Designing a nanobody against ribosomal protein L30e

Our target was L30e, a protein of the large (50S) ribosomal subunit, from Candidatus Woesearchaeota. The site combined an exposed strand, a neighbouring helix and the loops around them. Nothing was tested at the bench, so every structure and every effect on binding here is a model's prediction.

The target sequence: MAKKKTIPFLQELKKLLETKKLVLGSERTIKLLKKNMLKKVILTINCDLKTLARIEKYAELSKVELQKTNYTNERLGTLCKKPFSISVIGVLE

The starting nanobody, numbered sequentially rather than by an antibody scheme: QVQLQESGGGLVQPGGSLRLSCAASGDTDKILIVGWYRQAPGHQRELVAVKFSDVEGRYTESVKGRFTISRDNARKMVYLQMNSLKPEDTAVYYCNALAGTEEPFVYSGKSYWGQGTQVTVSS

At the start, the binder's CDR3 loop ran along the target strand, with binder F105, Y107 and G109 making backbone hydrogen bonds to target N70, K68 and L66, respectively. Binder framework residues Y37, L47 and W113 rested on the helix. Each round began from the best design so far, which I'll call the reference.

1. With S108->G, predicted affinity sank below that of the starting design. The binder's serine had hydrogen-bonded to target Q67, and the variant could not be placed reliably. Glycine removed the hydroxyl and added flexibility, either of which may have unsettled the pairing with the strand.

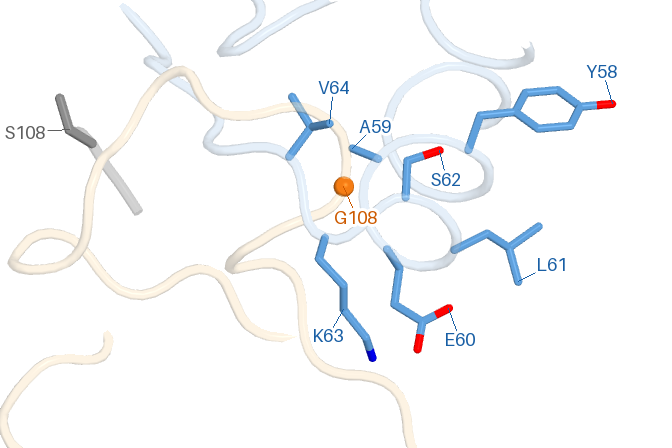
S108->G laid onto the earlier pose, with target E60, K63 and V64; close-ups show the old side chain in gray, the new in orange and target residues in blue. Each close-up shows one of several predicted models, with close polar atoms joined by dashes; the description keeps to bonds found in a majority of the models.

2. For G109->I + S111->D, the predicted call was worse. Binder G109 had paired with the backbone of target L66, and binder S111 had hydrogen-bonded to target E56. No dependable pose remained. Isoleucine may have crowded the strand, or aspartate may have repelled the glutamate.

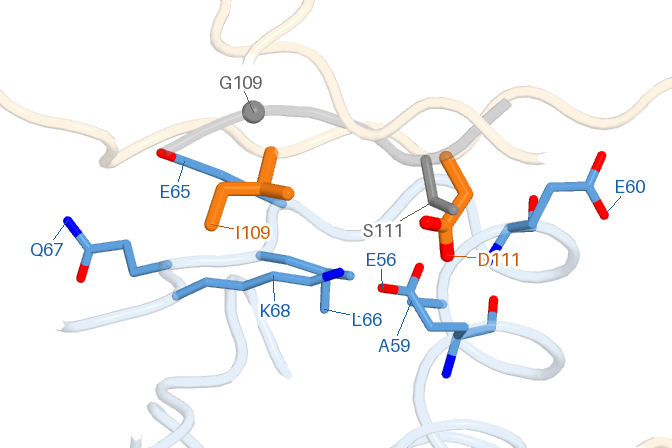
G109->I + S111->D laid onto the earlier pose, with target E56 and L66.

3. The L98->V + S111->H variant was modelled as a worse binder than the reference. Binder L98 had lain against target L66 and K68, and valine offered less reach, while histidine put a ring where serine had met target E56. The variant's placement was uncertain, and either change could have been responsible.

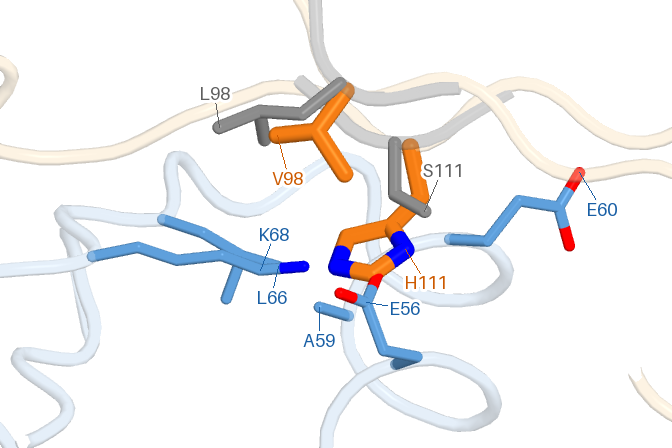
L98->V + S111->H on the earlier pose, with target E56, L66 and K68.

4. With I33->G, in CDR1, expected affinity fell below the reference. The isoleucine had leaned on target K68, whose long hydrocarbon stem suits nonpolar neighbours. Glycine offered no such surface and may have loosened the loop, and no clear binding geometry emerged.

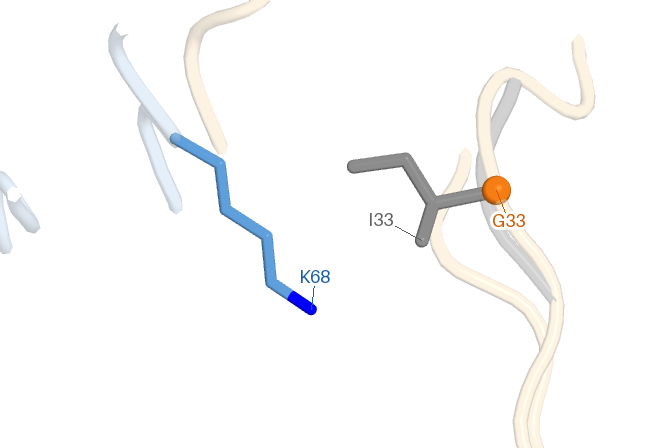
I33->G on the earlier pose, with target K68.

5. For Y59->D + G109->P, the computed verdict was worse. Binder Y59, in CDR2, had only grazed target L49, whereas binder G109 had bonded to the backbone of target L66. The variant found no convincing pose. Proline, rigid and lacking an amide hydrogen, plausibly disrupted the pairing, though the aspartate may also have contributed.

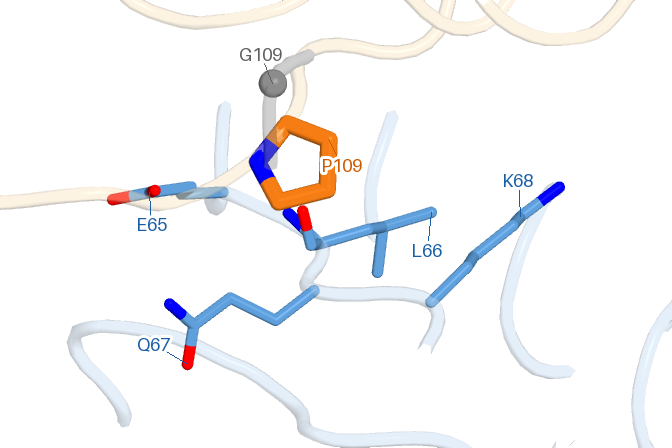
G109->P on the earlier pose, with target E65 through K68.

6. The E103->D + V106->I variant was predicted to bind less well than the reference. Binder E103 had brushed target P8, and binder V106 had nestled against target F9 and Q67. Both substitutions were conservative, yet the pose became unreliable. Perhaps isoleucine was too large, but the contacts did not settle it.

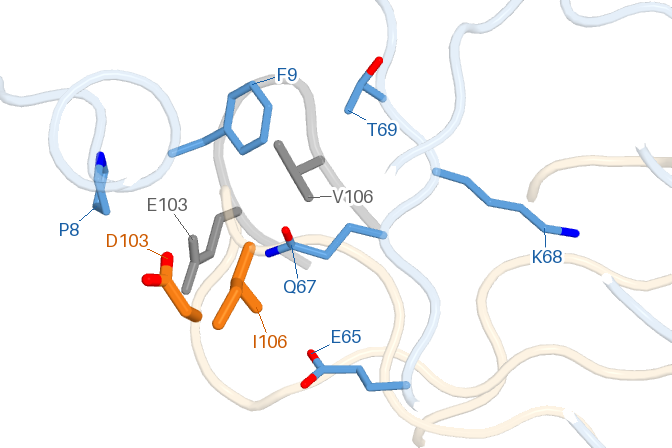
E103->D + V106->I on the earlier pose, with target P8, F9 and Q67.

7. With F52->Y + S108->T, predicted affinity rose above the reference. Binder F52, in CDR2, had made no lasting contact, while tyrosine lightly touched target I45, K68, T69 and N70. Threonine kept serine's hydrogen bond to target Q67 and, with its extra methyl, added packing against target E65 and Q67. Its liking for strand geometry may also have helped, though neither substitution was tried alone. Elsewhere, binder L47 reached target L52, binder W113 hydrogen-bonded to target E60, and binder Y37 stopped packing against target E56. Both substitutions were carried forward.

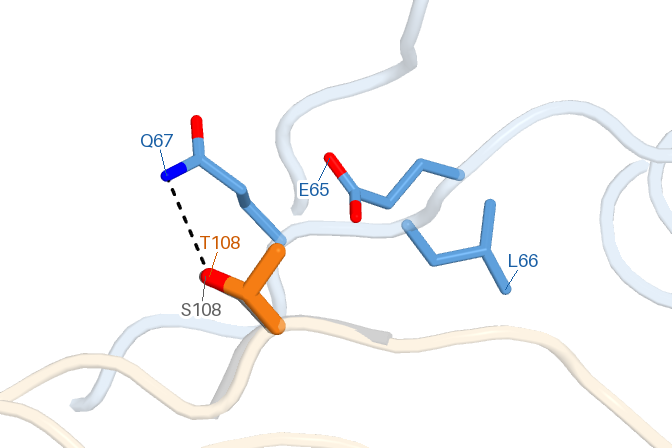
S108->T, with target E65, L66 and Q67.

8. For T108->V, the predicted call was worse. Valine matched threonine's shape but lacked its hydroxyl, and it held neither target E65 nor Q67. Binder L98 also lost its packing and binder G109 its backbone bond, although binder Y37 and Y107 gained contacts. The hydroxyl thus seemed to help seat this stretch of the loop, and threonine stayed.

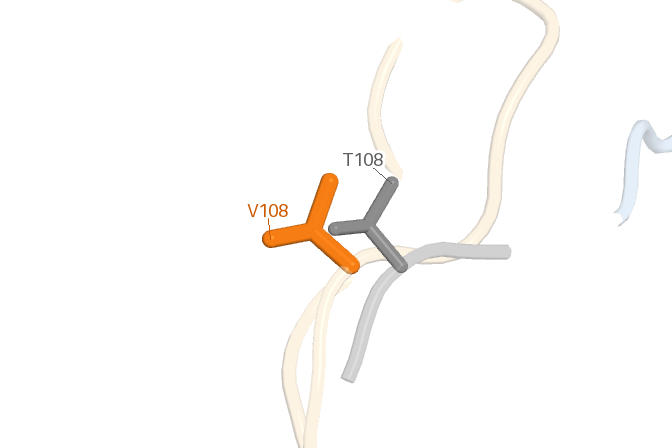
T108->V, with the old binder laid onto the new pose and no target residue near enough to draw.

9. The L98->F variant was modelled as a far better binder than the reference. Phenylalanine met the same target residues as leucine, L66 and K68, so new partners did not explain the gain. The broader ring may have filled the space beside the target's leucine and lysine stem more completely. This became the reference.

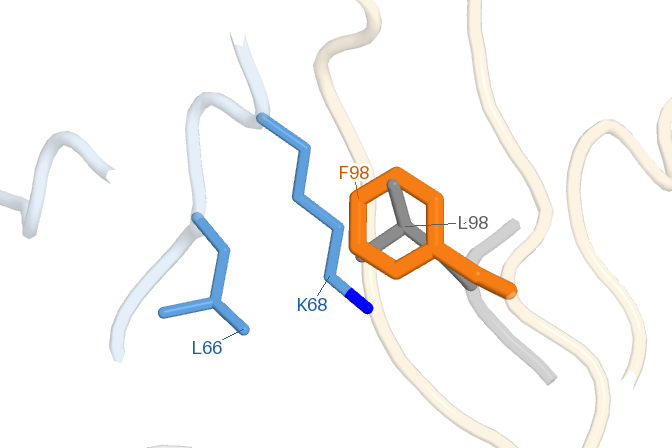
L98->F, with target L66 and K68.

10. With S111->T, computed affinity dropped below the reference. The hydrogen bond to target E56 gave way to glancing contacts with target E56, E60 and L66, while binder V106 picked up target T69. Threonine still had a hydroxyl, so its added methyl may have kept that group from lining up. Serine was retained.

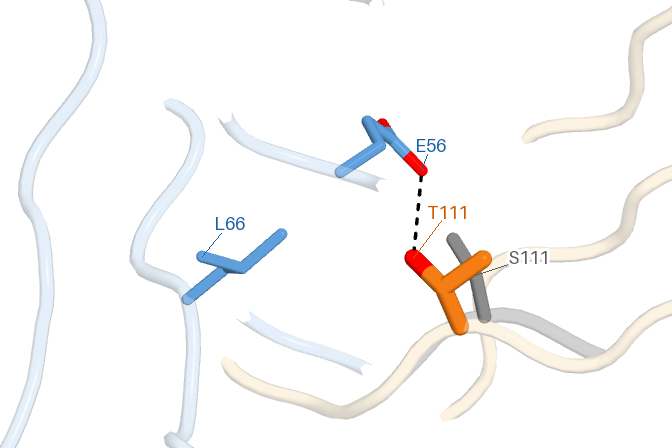
S111->T, with target E56 and L66.

11. For Y107->K + T108->P, the modelled verdict was worse. The hydrogen bonds to target K68 and Q67 disappeared; both new residues merely skimmed target E65 and Q67, and the lysine also brushed target K40. The binder shifted, gaining contacts with target T69 and E56, but its F98 left target L66 and its F105 left target I7. Proline's poor fit to a strand was one possible cause, and the lost tyrosine another.

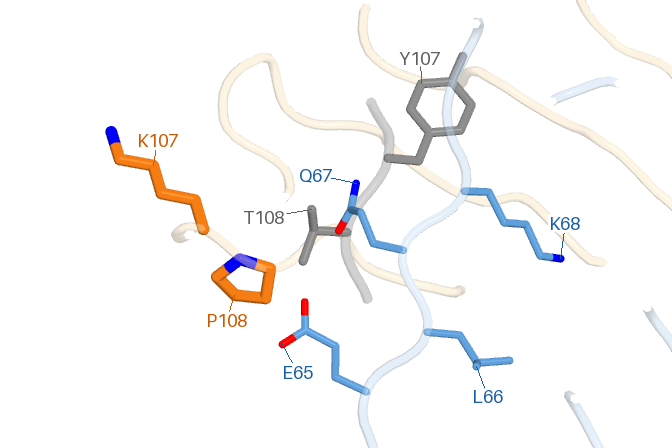
Y107->K + T108->P, with target E65 through K68.

12. The T101->E variant was predicted to be about as good a binder as the reference. Neither side chain steadily engaged the target from this part of CDR3, which may be why the added charge was tolerated. The substitution was not kept.

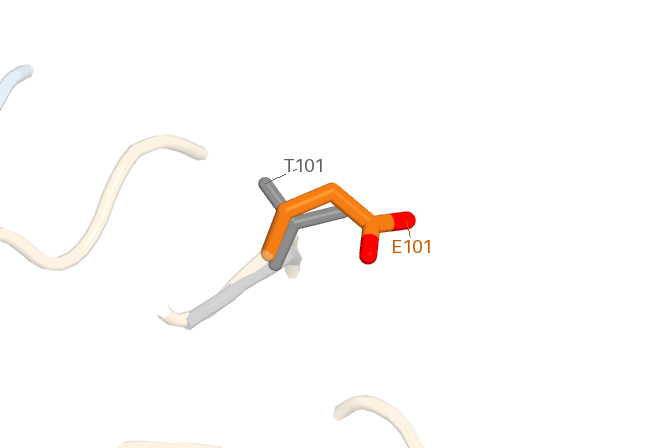
T101->E, with no target residue near enough to draw.

13. With I33->V, expected affinity climbed above the reference. Valine only grazed target K68, where isoleucine had packed, but binder Y52 now settled against target I45 and K68, and binder R58 against target N46. Trimming a carbon may have made room for the tyrosine while keeping support that glycine could not give in round 4. Valine was carried forward.

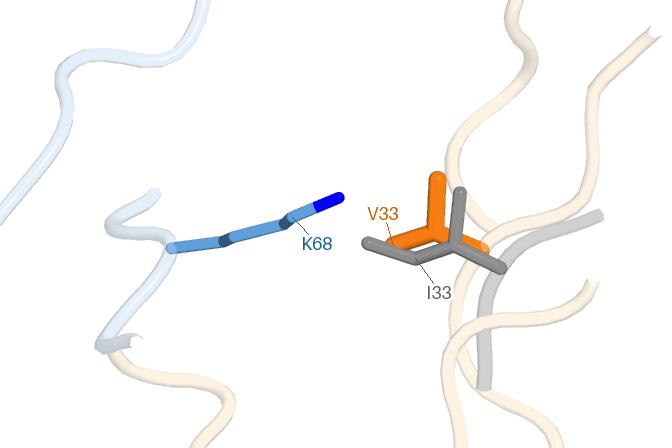
I33->V, with target K68.

14. For F98->L + Y107->F, the predicted call was far worse. Leucine still met target L66 and K68, and the new phenylalanine kept the backbone bond to target K68, so the contacts did not explain the loss. Round 9 pointed to the missing ring at binder position 98, but losing the tyrosine hydroxyl may have mattered too.

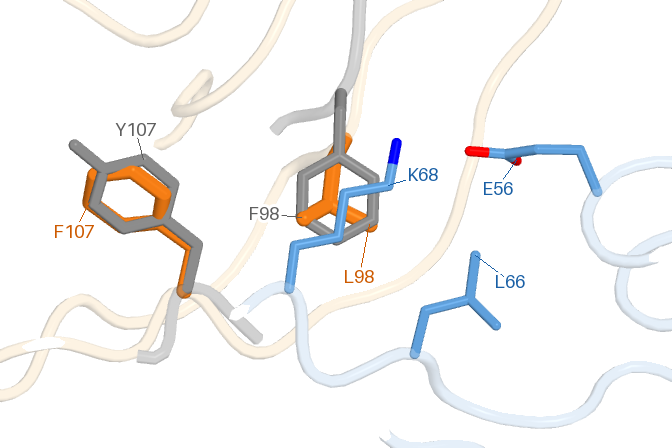
F98->L + Y107->F, with target E56, L66 and K68.

15. The Y107->L variant was computed to be a far worse binder than the reference. The tyrosine had bonded to target K68 through its backbone, which leucine could in principle also do, yet no trustworthy pose appeared. Its side chain therefore seemed to matter, perhaps by holding CDR3 in shape.

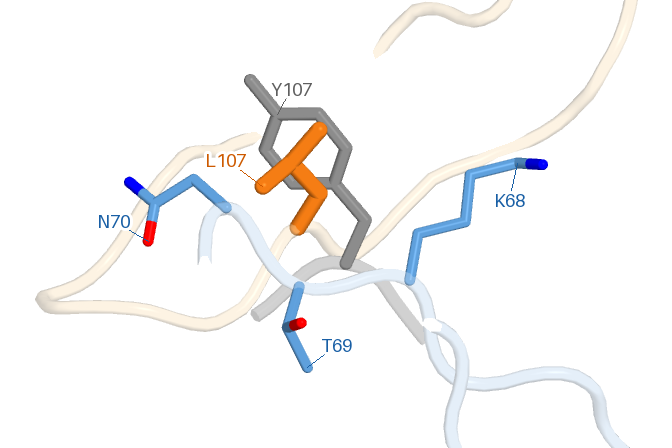
Y107->L, with target K68, T69 and N70.

16. With V55->I + T108->D, predicted affinity sank far below the reference. Binder position 55, in CDR2, brushed target I45 both before and after. Aspartate kept the contacts with target Q67 but no longer packed against target E65. Binder G109 lost its bond to target L66, though binder Y107 gained packing against target K68. Repulsion between the aspartate and target E65 was a plausible cause, but it was not isolated.

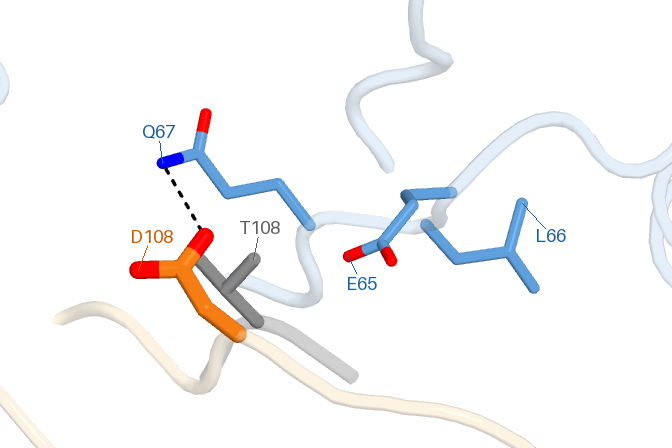
T108->D, with target E65, L66 and Q67.

17. For F98->E, the computed call was far worse. The ring had covered target L66 and K68, and the variant had no well-defined placement. A nearby lysine might seem to invite glutamate, but losing nonpolar packing and burying a charge probably outweighed any attraction.

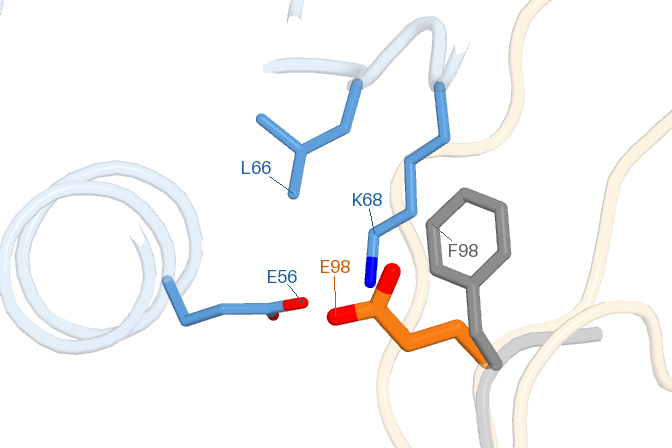
F98->E on the earlier pose, with target E56, L66 and K68.

18. The P104->F variant was expected to bind about as well as the reference. Proline had scarcely reached target I7, whereas phenylalanine lay against target I7 and P8, and binder E103, V106 and Y107 also gained contacts. However, binder F105 let go of target I7 and Y71. Gains and losses apparently cancelled, and proline stayed.

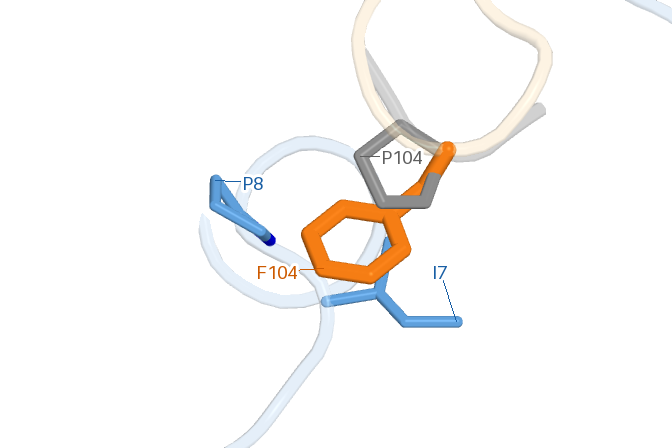
P104->F, with target I7 and P8.

19. With Y52->S + Y107->D, modelled affinity fell far below the reference. Binder Y52 had rested on target I45 and K68, and binder Y107 had paired with that lysine's backbone. With small polar groups replacing both rings, the binder could not be positioned with confidence. Lost packing or a less stable loop could each have contributed.

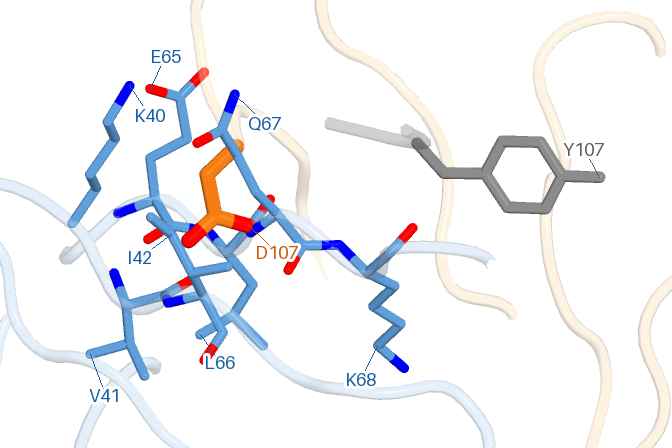
Y107->D on the earlier pose, with target K40 and E65 through K68.

The best design overall came from round 13 and carried I33->V + F52->Y + L98->F + S108->T. It was predicted to bind far better than the start, with moderate confidence in the modelled interface.

Its sequence: QVQLQESGGGLVQPGGSLRLSCAASGDTDKILVVGWYRQAPGHQRELVAVKYSDVEGRYTESVKGRFTISRDNARKMVYLQMNSLKPEDTAVYYCNAFAGTEEPFVYTGKSYWGQGTQVTVSS

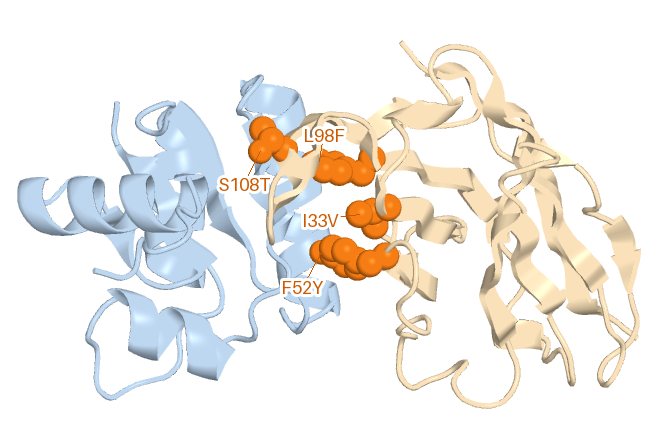
The whole final complex, with the target pale blue, the binder pale orange and side chains that differ from the start as orange spheres.

So what did this target want? The predictions favored a CDR3 paired with the target strand through the backbones of binder F105, Y107 and G109, with binder V106 against target F9 and Q67. They favored an aromatic ring at binder position 98, over target L66 and K68, and tyrosine at binder position 107. Small hydroxyl side chains suited the polar contacts, with binder T108 meeting target Q67 and binder S111 meeting target E56. A compact binder V33 went with binder Y52 lying against target I45 and K68. Binder Y37, L47, R58 and W113 held the helix and adjoining loop, though they were never varied.

On the binder, the predictions argued against glycine at 33 or 108, valine at 108, threonine at 111, leucine at 107, and a smaller or acidic residue at 98. Less firmly, because these came in paired substitutions, they also discouraged proline in the strand-pairing stretch, bulk at 109, and acidic side chains facing target E56 or E65.